The target is a bacterial N-acetyltransferase.

Target sequence: MIQKQSWKDEIRILITDEENLGSVQISIPSYVSDIFGKADALIYALFVDDAHRRCGVAKRLLQLAEQQAKLNGVKIIGLEFNKDESESFVFEWYLNNGYKPFNKESNLLIKKI

Starting nanobody, numbered sequentially along the chain: QVQLAESGGGLVQAGGSLRLSCAASGRTDSLYLMGWFRQAPGKERDFVAGIFISTGRTYYADSVKGRFTITRDNYKNTLYLQMDSLKPEDTAVYYCKGSEDDEDEDLILDVWGQGTLVTVSS

The predicted pose of the binder on its target:
């Protein structure tokens, strides 16, 4: 389900699929200057069980993450994507969900929500 | 668009305090995020502190945490940075930044002030 942890200057939100098929985490960065100046929040640790990758679980988790960030005042959500360590179809999947590189050389993908 | 004007910079001794102001004017109801950045001579502009307008939640760079406090006066559309326990390393031009959500054009727009100089002498 949705679990929220708050520190003085950071919010972390863990979203787990109701059937435990996957999870996603969001950090609303407290004082990380690179993220705050380029994105308002960071998605990390998006995971979906291998047997259910084509069932839309990842997209549902991504949308829930975006909704939770929006509820916390976020307008630009981001994630770090390393092309050297990830399969190319994952990059295209984020593009199809409205993400784009912050700039041509950045590993940071951003989306206005 | 929004215009930002910083004030309050000056010369202060190490250990002293200073309060910066950033007055926002124009279409300020589109602002959702404001913050302070600083640029020392020969260096890139670094994040100092930020505030989400809707929630009031604040964020600080590690180098200023516990010494600086960002606040905002909603009635005057003015952002403040209270700087305590100042160090010579805090010497920089301080810039106010605002981010606007232009929902009509589906754009996020950034606006910067012209900067105010803070010099901390030992």
């Amino acid at each position: 389900m949705i679990q929220k942890q708050s520190w003085k200057d950071e919010i972390r939100i863990l979203i787990t699929d109701e059937e435990n098929l996957g999870s996603v985490q969001i950090s609303i960065p407290s004082y990380v200057s690179d993220i705050f100046g380029k994105a308002d929040a960071l998605i990390y640790a998006l995971f979906v069980d291998d047997a259910h990758r084509r069932c839309g679980v990842a997209k549902r988790l991504l949308q829930l993450a975006e909704q939770q960030a929006k509820l916390n005042g976020v307008k630009i959500i981001g994630l770090e994507f390393n092309k050297d360590e990830s399969e190319s179809f994952v990059f295209e999947w984020y593009l199809n969900n409205g993400y784009k590189p912050f700039n041509k050389e950045s590993n940071l993908l951003i989306k206005k929500i | 668009q929004v215009q930002l004007a910083e004030s309050g910079g000056g010369l202060v001794q190490a250990g002293g305090s200073l309060r910066l102001s950033c007055a926002a004017s124009g279409r300020t109801d589109s602002l959702y995020l404001m913050g302070w950045f600083r640029q020392a001579p020969g260096k890139e502009r670094d994040f100092v502190a930020g505030i989400f307008i809707s929630t009031g939640r604040t964020y600080y760079a590690d180098s200023v945490k516990g010494r600086f406090t960002i606040t905002r006066d909603n009635y005057k559309n003015t952002l403040y940075l209270q700087m305590d326990s100042l160090k010579p390393e805090d010497t920089a031009v301080y810039y106010c930044k605002g981010s606007e959500d232009d929902e009509d054009e589906d754009l996020i727009l950034d606006v910067w002030g012209q900067g105010t100089l803070v010099t901390v002498s030992s």

All structures and binding effects here are computed estimates that experiments would need to confirm.

## Trial 1

Problem: Is the predicted effect of the binder changes Arg57→Tyr (CDR2) and Asp102→Glu (CDR3) on affinity positive, negative or null?

Solution: Negative, so the starting design remains the running best. One change removes a positive charge and the other lengthens an acid, but neither design docks convincingly, so contacts cannot explain the result.

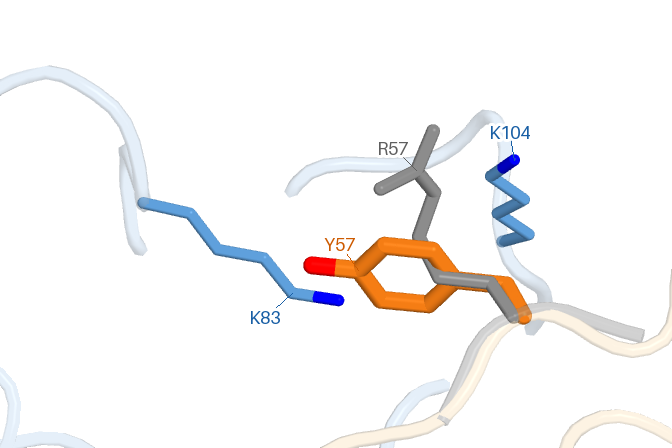
Arg57→Tyr near target Lys83 and Lys104, with the old binder laid onto the new pose and, as in all close-ups, the old side chain gray, the new one orange and target residues blue. Throughout, dashed lines are the polar contacts of just the one model drawn; some don't hold up in repeat predictions, and the text doesn't count them.

## Trial 2

Problem: True or false: Tyr32→Phe (CDR1) with Asp101→Asn (CDR3) strengthens predicted binding.

Solution: False; predicted binding weakens, and both are dropped. The pair removes a hydroxyl and a negative charge. With no reliable binding mode, the cause is unclear.

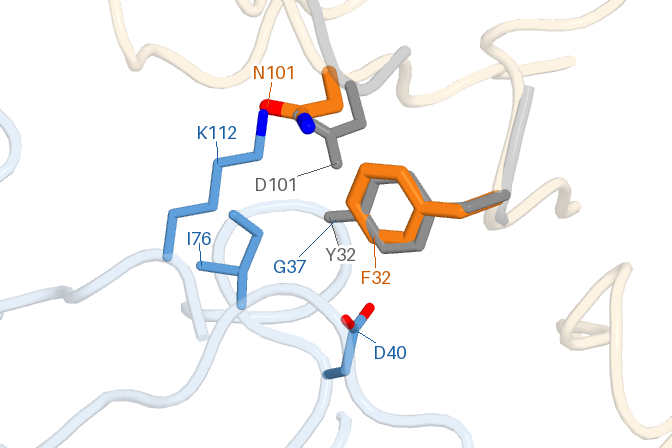
Tyr32→Phe and Asp101→Asn with target Gly37, Asp40, Ile76 and Lys112, the old binder laid onto the new pose.

## Trial 3

Problem: Is the Ile108→Val variant (CDR3) expected to hold the target as well as before?

Solution: Yes, about as well in the model, but without a gain it is not kept. The side chain is one carbon shorter and still hydrophobic, and the binder's placement remains uncertain.

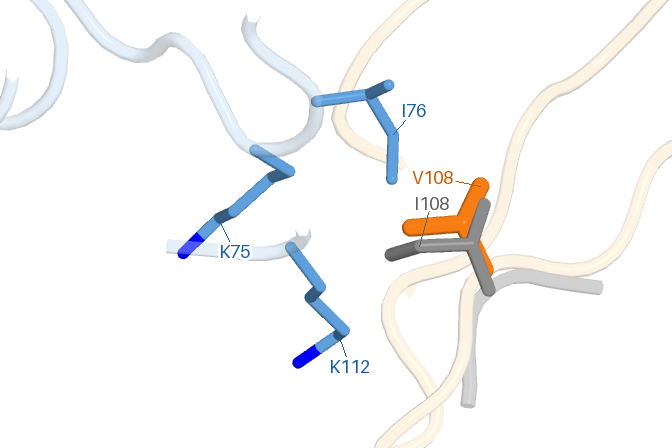
Ile108→Val with target Lys75, Ile76 and Lys112.

## Trial 4

Problem: How should Tyr32→Glu with Thr55→Ser (CDR2) bind relative to the running best?

Solution: Binding is predicted to be impaired, and the pair is discarded. An aromatic ring becomes an acid and a methyl group is lost, but there is still no dependable interface to interpret.

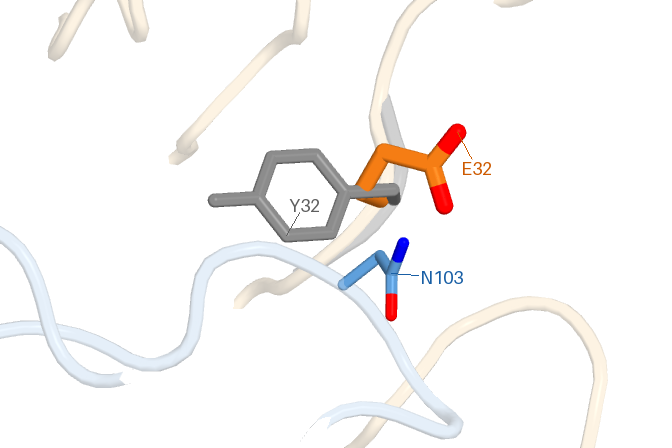
Tyr32→Glu with target Asn103, the old binder laid onto the new pose.

## Trial 5

Problem: Is the computed effect of Tyr59→Phe (CDR2) on affinity positive, negative or null?

Solution: Positive, and this becomes the running best. The binder now settles into a credible pose, with Phe59 against target Asp9, Pro29 and Phe36. Only a hydroxyl has gone, which suggests that this largely nonpolar patch prefers a plain ring to a polar group that is costly to bury.

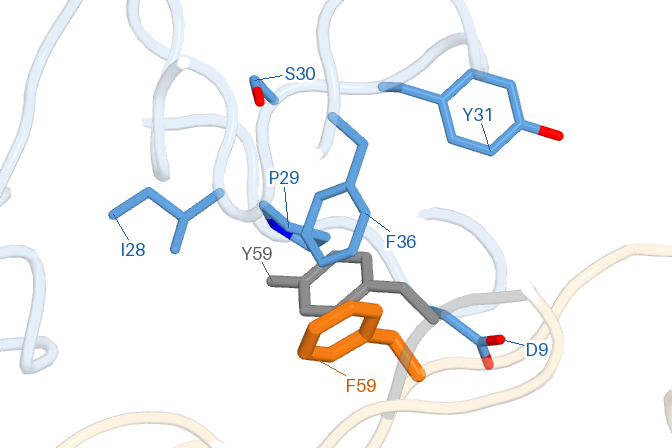
Tyr59→Phe with target Asp9, Ile28, Pro29, Ser30, Tyr31 and Phe36.

## Trial 6

Problem: True or false: Tyr32→Arg with Thr58→Ile (CDR2) strengthens modelled binding.

Solution: False; modelled binding gets much weaker, and neither is kept. In the running best, Tyr32 hydrogen-bonds to target Asp40 and lies against Asp40 and Lys75, while Thr58 only grazes target Asp9. The variant has no reliable pose. Arginine might suit Asp40, but it lacks the ring and could be repelled by Lys75. Ile58 may also contribute.

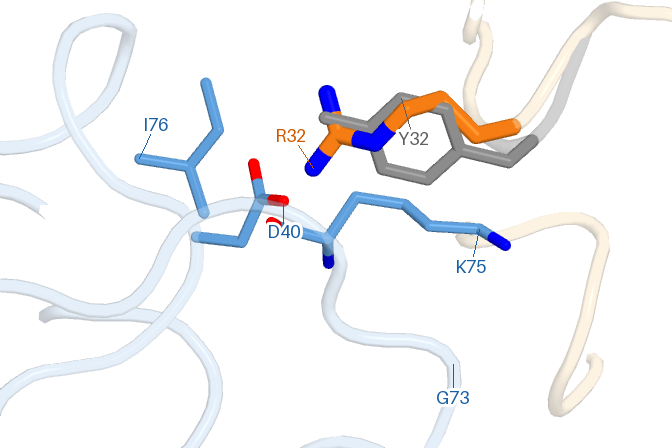
Tyr32→Arg with target Asp40, Gly73, Lys75 and Ile76, the variant laid onto the earlier design's pose.

## Trial 7

Problem: With Ser99→Arg and Ile108→Val, both in CDR3, is the binder predicted to hold on as well as before?

Solution: Yes, and even better in the model, so both are carried forward. Ser99 has no lasting target contact, whereas Arg99 rests on target Phe36, hydrogen-bonds to the backbone of Gly37 and Lys38, and forms a salt bridge with Asp40. Val108 keeps target Ile76 but gives up isoleucine's contacts with Lys75 and Lys112.

Elsewhere, binder Leu33 gains target Phe36, and binder Phe47 and Phe59 gain target Ile35, while binder Phe52 loses target Asp40 and binder Asp106 its salt bridge to target Lys112. Arginine's reach and charge are the likelier source of the gain, since valine alone is neutral in trial 3, although that binder has no settled pose.

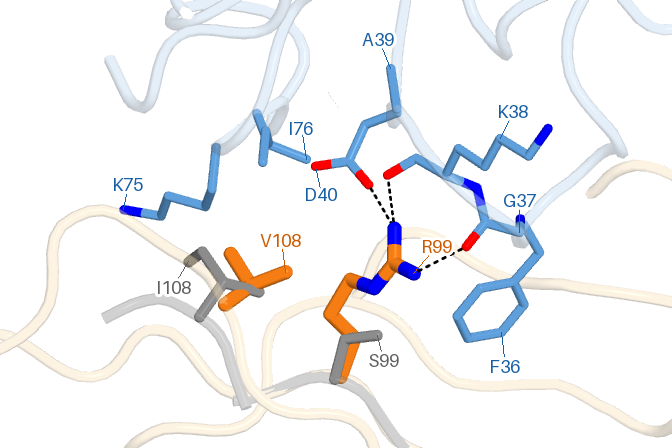
Ser99→Arg and Ile108→Val with target Phe36, Gly37, Lys38, Ala39, Asp40, Lys75 and Ile76.

## Trial 8

Problem: What binding outcome is expected for Tyr32→Phe with Phe59→Glu, relative to the running best?

Solution: Severe impairment is predicted, and the pair is dropped. No convincing pose survives. Phe32 cannot make tyrosine's hydrogen bond to target Asp40, and Glu59 puts an acid where a ring meets target Asp9, Pro29 and Ile35. Either could be responsible.

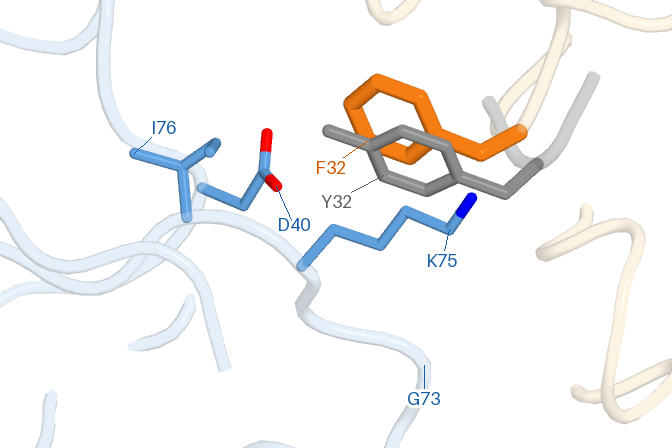
Tyr32→Phe with target Asp40, Gly73, Lys75 and Ile76.

## Trial 9

Problem: Is the predicted effect of Thr55→Tyr with Asp101→Glu positive, negative or null?

Solution: Strongly negative, so neither is kept. Tyr55 adds target Leu71 to threonine's contact with Asn72. Glu101 retains aspartate's salt bridges to target Lys75 and Lys112 and also packs against Lys112. These contacts do not explain the loss, though the larger side chains may fit with strain.

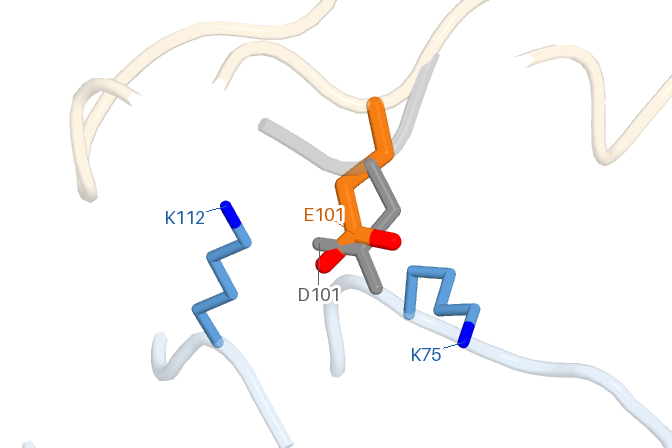
Asp101→Glu with target Lys75 and Lys112.

## Trial 10

Problem: True or false: Gly35→Leu (CDR1) with Glu105→Lys (CDR3) strengthens computed binding.

Solution: False; computed binding weakens, and both are set aside. Gly35 brushes target Phe36 and Glu105 has a backbone hydrogen bond with target Lys112, but neither replacement keeps a steady contact. Despite some gains elsewhere, binder Leu33 and Phe37 lose target Phe36, and binder Phe47 loses target Ile35. Leucine may disturb this hydrophobic cluster, while lysine brings like charge toward Lys112.

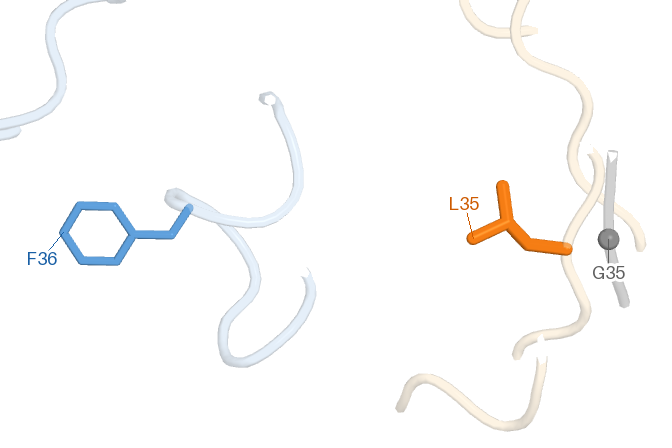
Gly35→Leu with target Phe36.

## Trial 11

Problem: Is a binder with Arg99→Gly and Asp102→Tyr expected to hold on as well as before?

Solution: No, its predicted hold is far poorer, and the running best stands. The pose becomes unreliable. Glycine has no side chain to replace Arg99's links to target Phe36, Gly37, Lys38 and Asp40. That is a plausible cause, but Asp102, whose backbone bonds to target Lys112, is replaced at the same time.

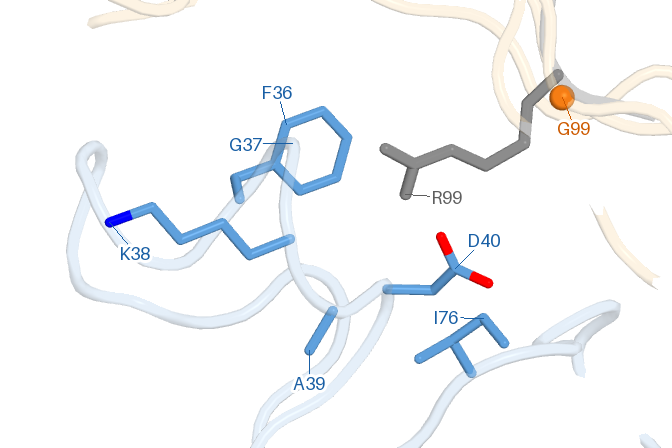
Arg99→Gly with target Phe36, Gly37, Lys38, Ala39, Asp40 and Ile76.

## Trial 12

Problem: How should Thr55→Phe with Arg57→Leu bind relative to the running best?

Solution: Binding is likely impaired in the model, and the pair is discarded. Phe55 spreads from target Asn72 onto Leu71 and Gly73. Leu57 keeps target Ile11 and reaches Ile28, but loses arginine's contact with Glu10 and its hydrogen bond to the Asp9 backbone. Backbone hydrogen bonds from binder Tyr60 to target Asp9 and binder Glu105 to target Lys112 also go. The added nonpolar contact apparently fails to repay the polar losses.

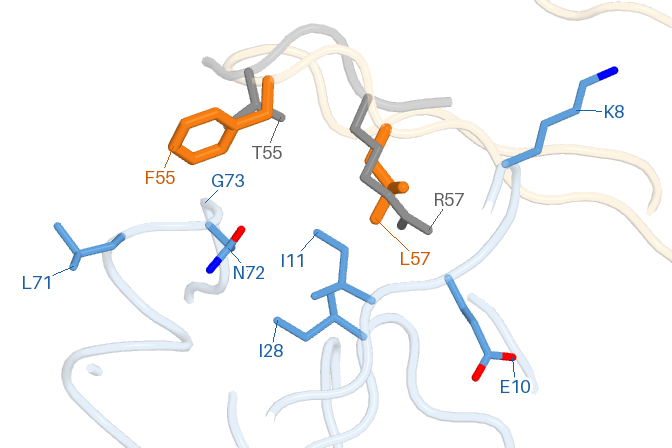
Arg57→Leu and Thr55→Phe with target Lys8, Glu10, Ile11, Ile28, Leu71, Asn72 and Gly73.

## Trial 13

Problem: Is the modelled effect of Thr55→Ile with Phe59→Arg positive, negative or null?

Solution: Strongly negative, and neither is kept. Ile55 touches target Asn72 as threonine does. Arg59 gains a hydrogen bond to the target's Asp9 backbone and a salt bridge with Asp34, but leaves Pro29. Binder Phe47 loses target Phe36, and binder Phe52 shifts from target Ile28 and Gly73 to Ile35 and Asp40. The new polar bonds may come at the cost of aromatic packing, though Ile55 cannot be cleared.

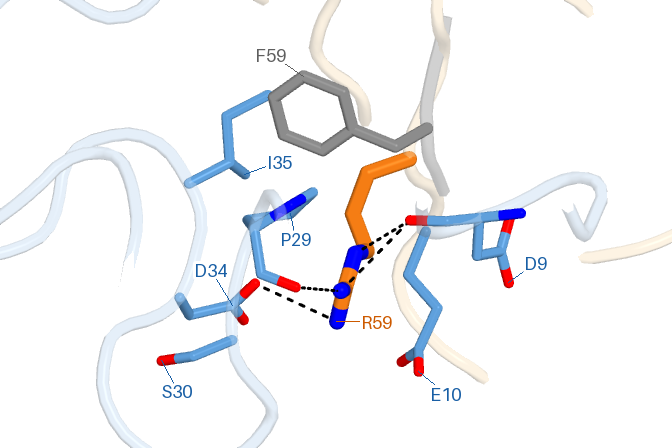
Phe59→Arg with target Asp9, Glu10, Pro29, Ser30, Asp34 and Ile35.

## Trial 14

Problem: True or false: Thr55→Val with Leu107→Arg (CDR3) strengthens predicted binding.

Solution: True; predicted binding improves, and both join the running best. Valine keeps threonine's shape and its contact with target Asn72, with a methyl in place of the hydroxyl. Leu107 skims target Ile76, Lys100, Ile110 and Lys112, and Arg107 only Lys112. Binder Phe52 gains target Asp40 and binder Val108 gains target Lys112, which loses its hydrogen bonds to the backbone of binder Asp102 and Glu105.

A compact nonpolar group may suit position 55, and arginine may suit a mostly exposed position 107, but the contacts do not show which matters.

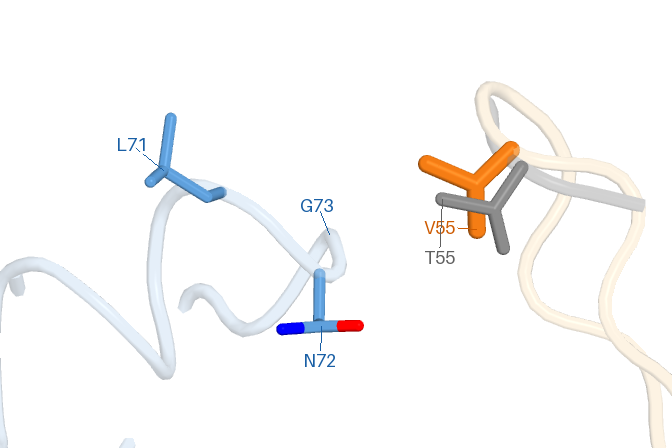
Thr55→Val with target Leu71, Asn72 and Gly73.

## Trial 15

Problem: Is the Ser54→Ala variant (CDR2) predicted to hold on as well as before?

Solution: Yes, about as well in the model, and serine stays. Ser54 only brushes target Gly73 and alanine makes no steady contact, so the hydroxyl seems to contribute little.

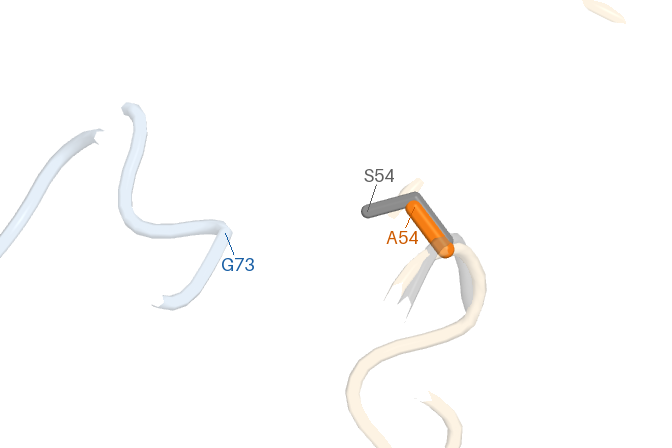
Ser54→Ala with target Gly73.

## Trial 16

Problem: What binding outcome is expected for Leu33→Thr (CDR1) with Arg107→Val, relative to the running best?

Solution: A large predicted impairment, so both are dropped. Thr33 still meets target Phe36, and position 107 still grazes target Lys112. However, binder Phe59 loses target Ile35, binder Arg99 loses its bond to target Gly37, and binder Asp62 comes near the like-charged target Asp9. Smaller, more polar threonine may support the hydrophobic cluster less well, but its effect is not isolated.

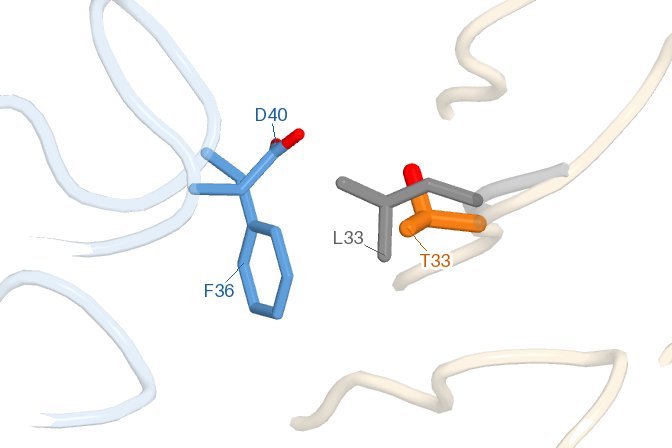
Leu33→Thr with target Phe36 and Asp40.

## Trial 17

Problem: Is the computed effect of Tyr32→Pro on affinity positive, negative or null?

Solution: Strongly negative, and tyrosine stays. This change alone leaves no credible pose. Proline can neither hydrogen-bond to target Asp40 nor lay an aromatic ring against Lys75, and it may also distort CDR1.

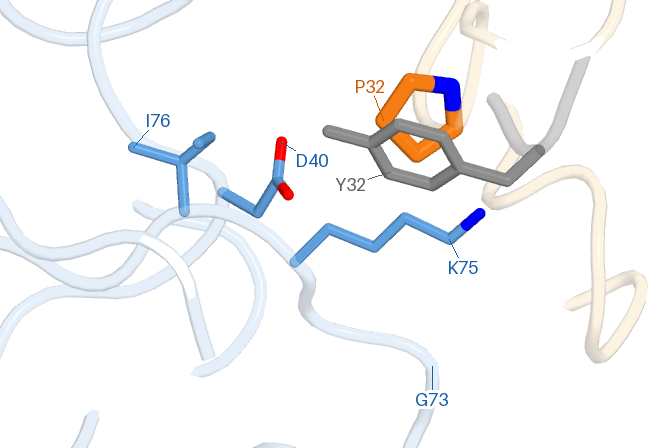
Tyr32→Pro with target Asp40, Gly73, Lys75 and Ile76.

## Trial 18

Problem: True or false: Arg57→Gln with Glu105→Lys strengthens modelled binding.

Solution: False; modelled binding weakens, and neither is kept. Arg57 now lies on target Ile11 and hydrogen-bonds to Asn72, and the shorter glutamine keeps only Ile11. Position 105 has no steady contact either way. Binder Phe47 loses target Phe36, and binder Asp62 approaches target Asp9. The lost hydrogen bond is a plausible cause, though the charge reversal could act at a distance.

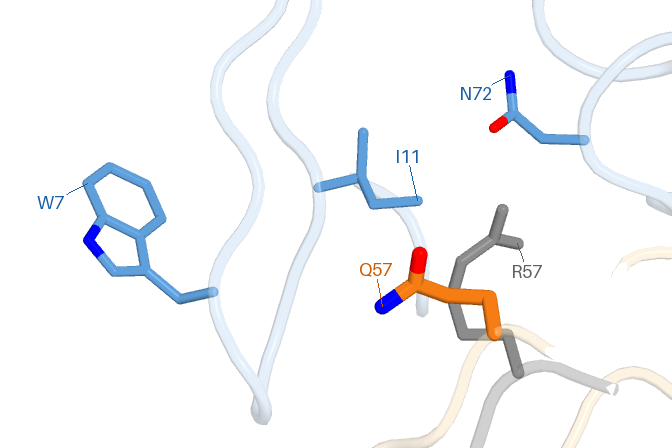
Arg57→Gln with target Trp7, Ile11 and Asn72.

## What this target wants

The overall best design comes from trial 14 and carries Thr55→Val, Tyr59→Phe, Ser99→Arg, Leu107→Arg and Ile108→Val. It is predicted to bind far better than the start, with a well-defined modelled interface.

Final sequence: QVQLAESGGGLVQAGGSLRLSCAASGRTDSLYLMGWFRQAPGKERDFVAGIFISVGRTFYADSVKGRFTITRDNYKNTLYLQMDSLKPEDTAVYYCKGREDDEDEDRVLDVWGQGTLVTVSS

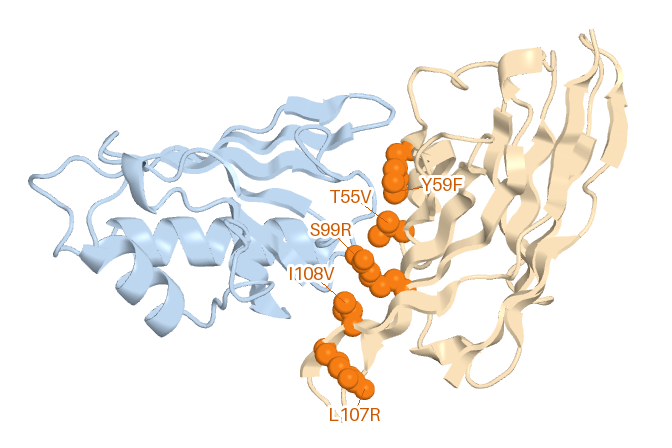
The whole final complex, with the target pale blue, the binder pale orange and side chains that differ from the start as orange spheres.

The predictions favor hydrophobic cover for the target's Ile35–Phe36 loop, supplied by binder Leu33, Phe59 and the framework's Phe37 and Phe47. Phe59 also reaches target Pro29, and its gain over tyrosine is the only one isolated. Binder Phe52 extends the packing to target Ile28 and Val74, and Val108 covers target Ile76.

Around this core, they favor matched polar groups: binder Tyr32 and Arg99 at target Asp40, binder Asp101 at target Lys75 and Lys112, and binder Arg57 at target Ile11 and Asn72. Binder Lys65 pairs with target Asp9 and binder Lys97 bonds to the target's Phe36 backbone, though neither is tested. Valine at binder position 55 and arginine at 107 are favored together, while position 54 tolerates alanine.

The predictions disfavor replacing binder Tyr32, Arg57 or Arg99, putting charge at 59 or lysine at 105, shrinking Leu33, and adding bulk at 35 or 55. Most of these warnings come from paired changes, so the blame is uncertain. Extra contacts alone do not ensure better predicted binding.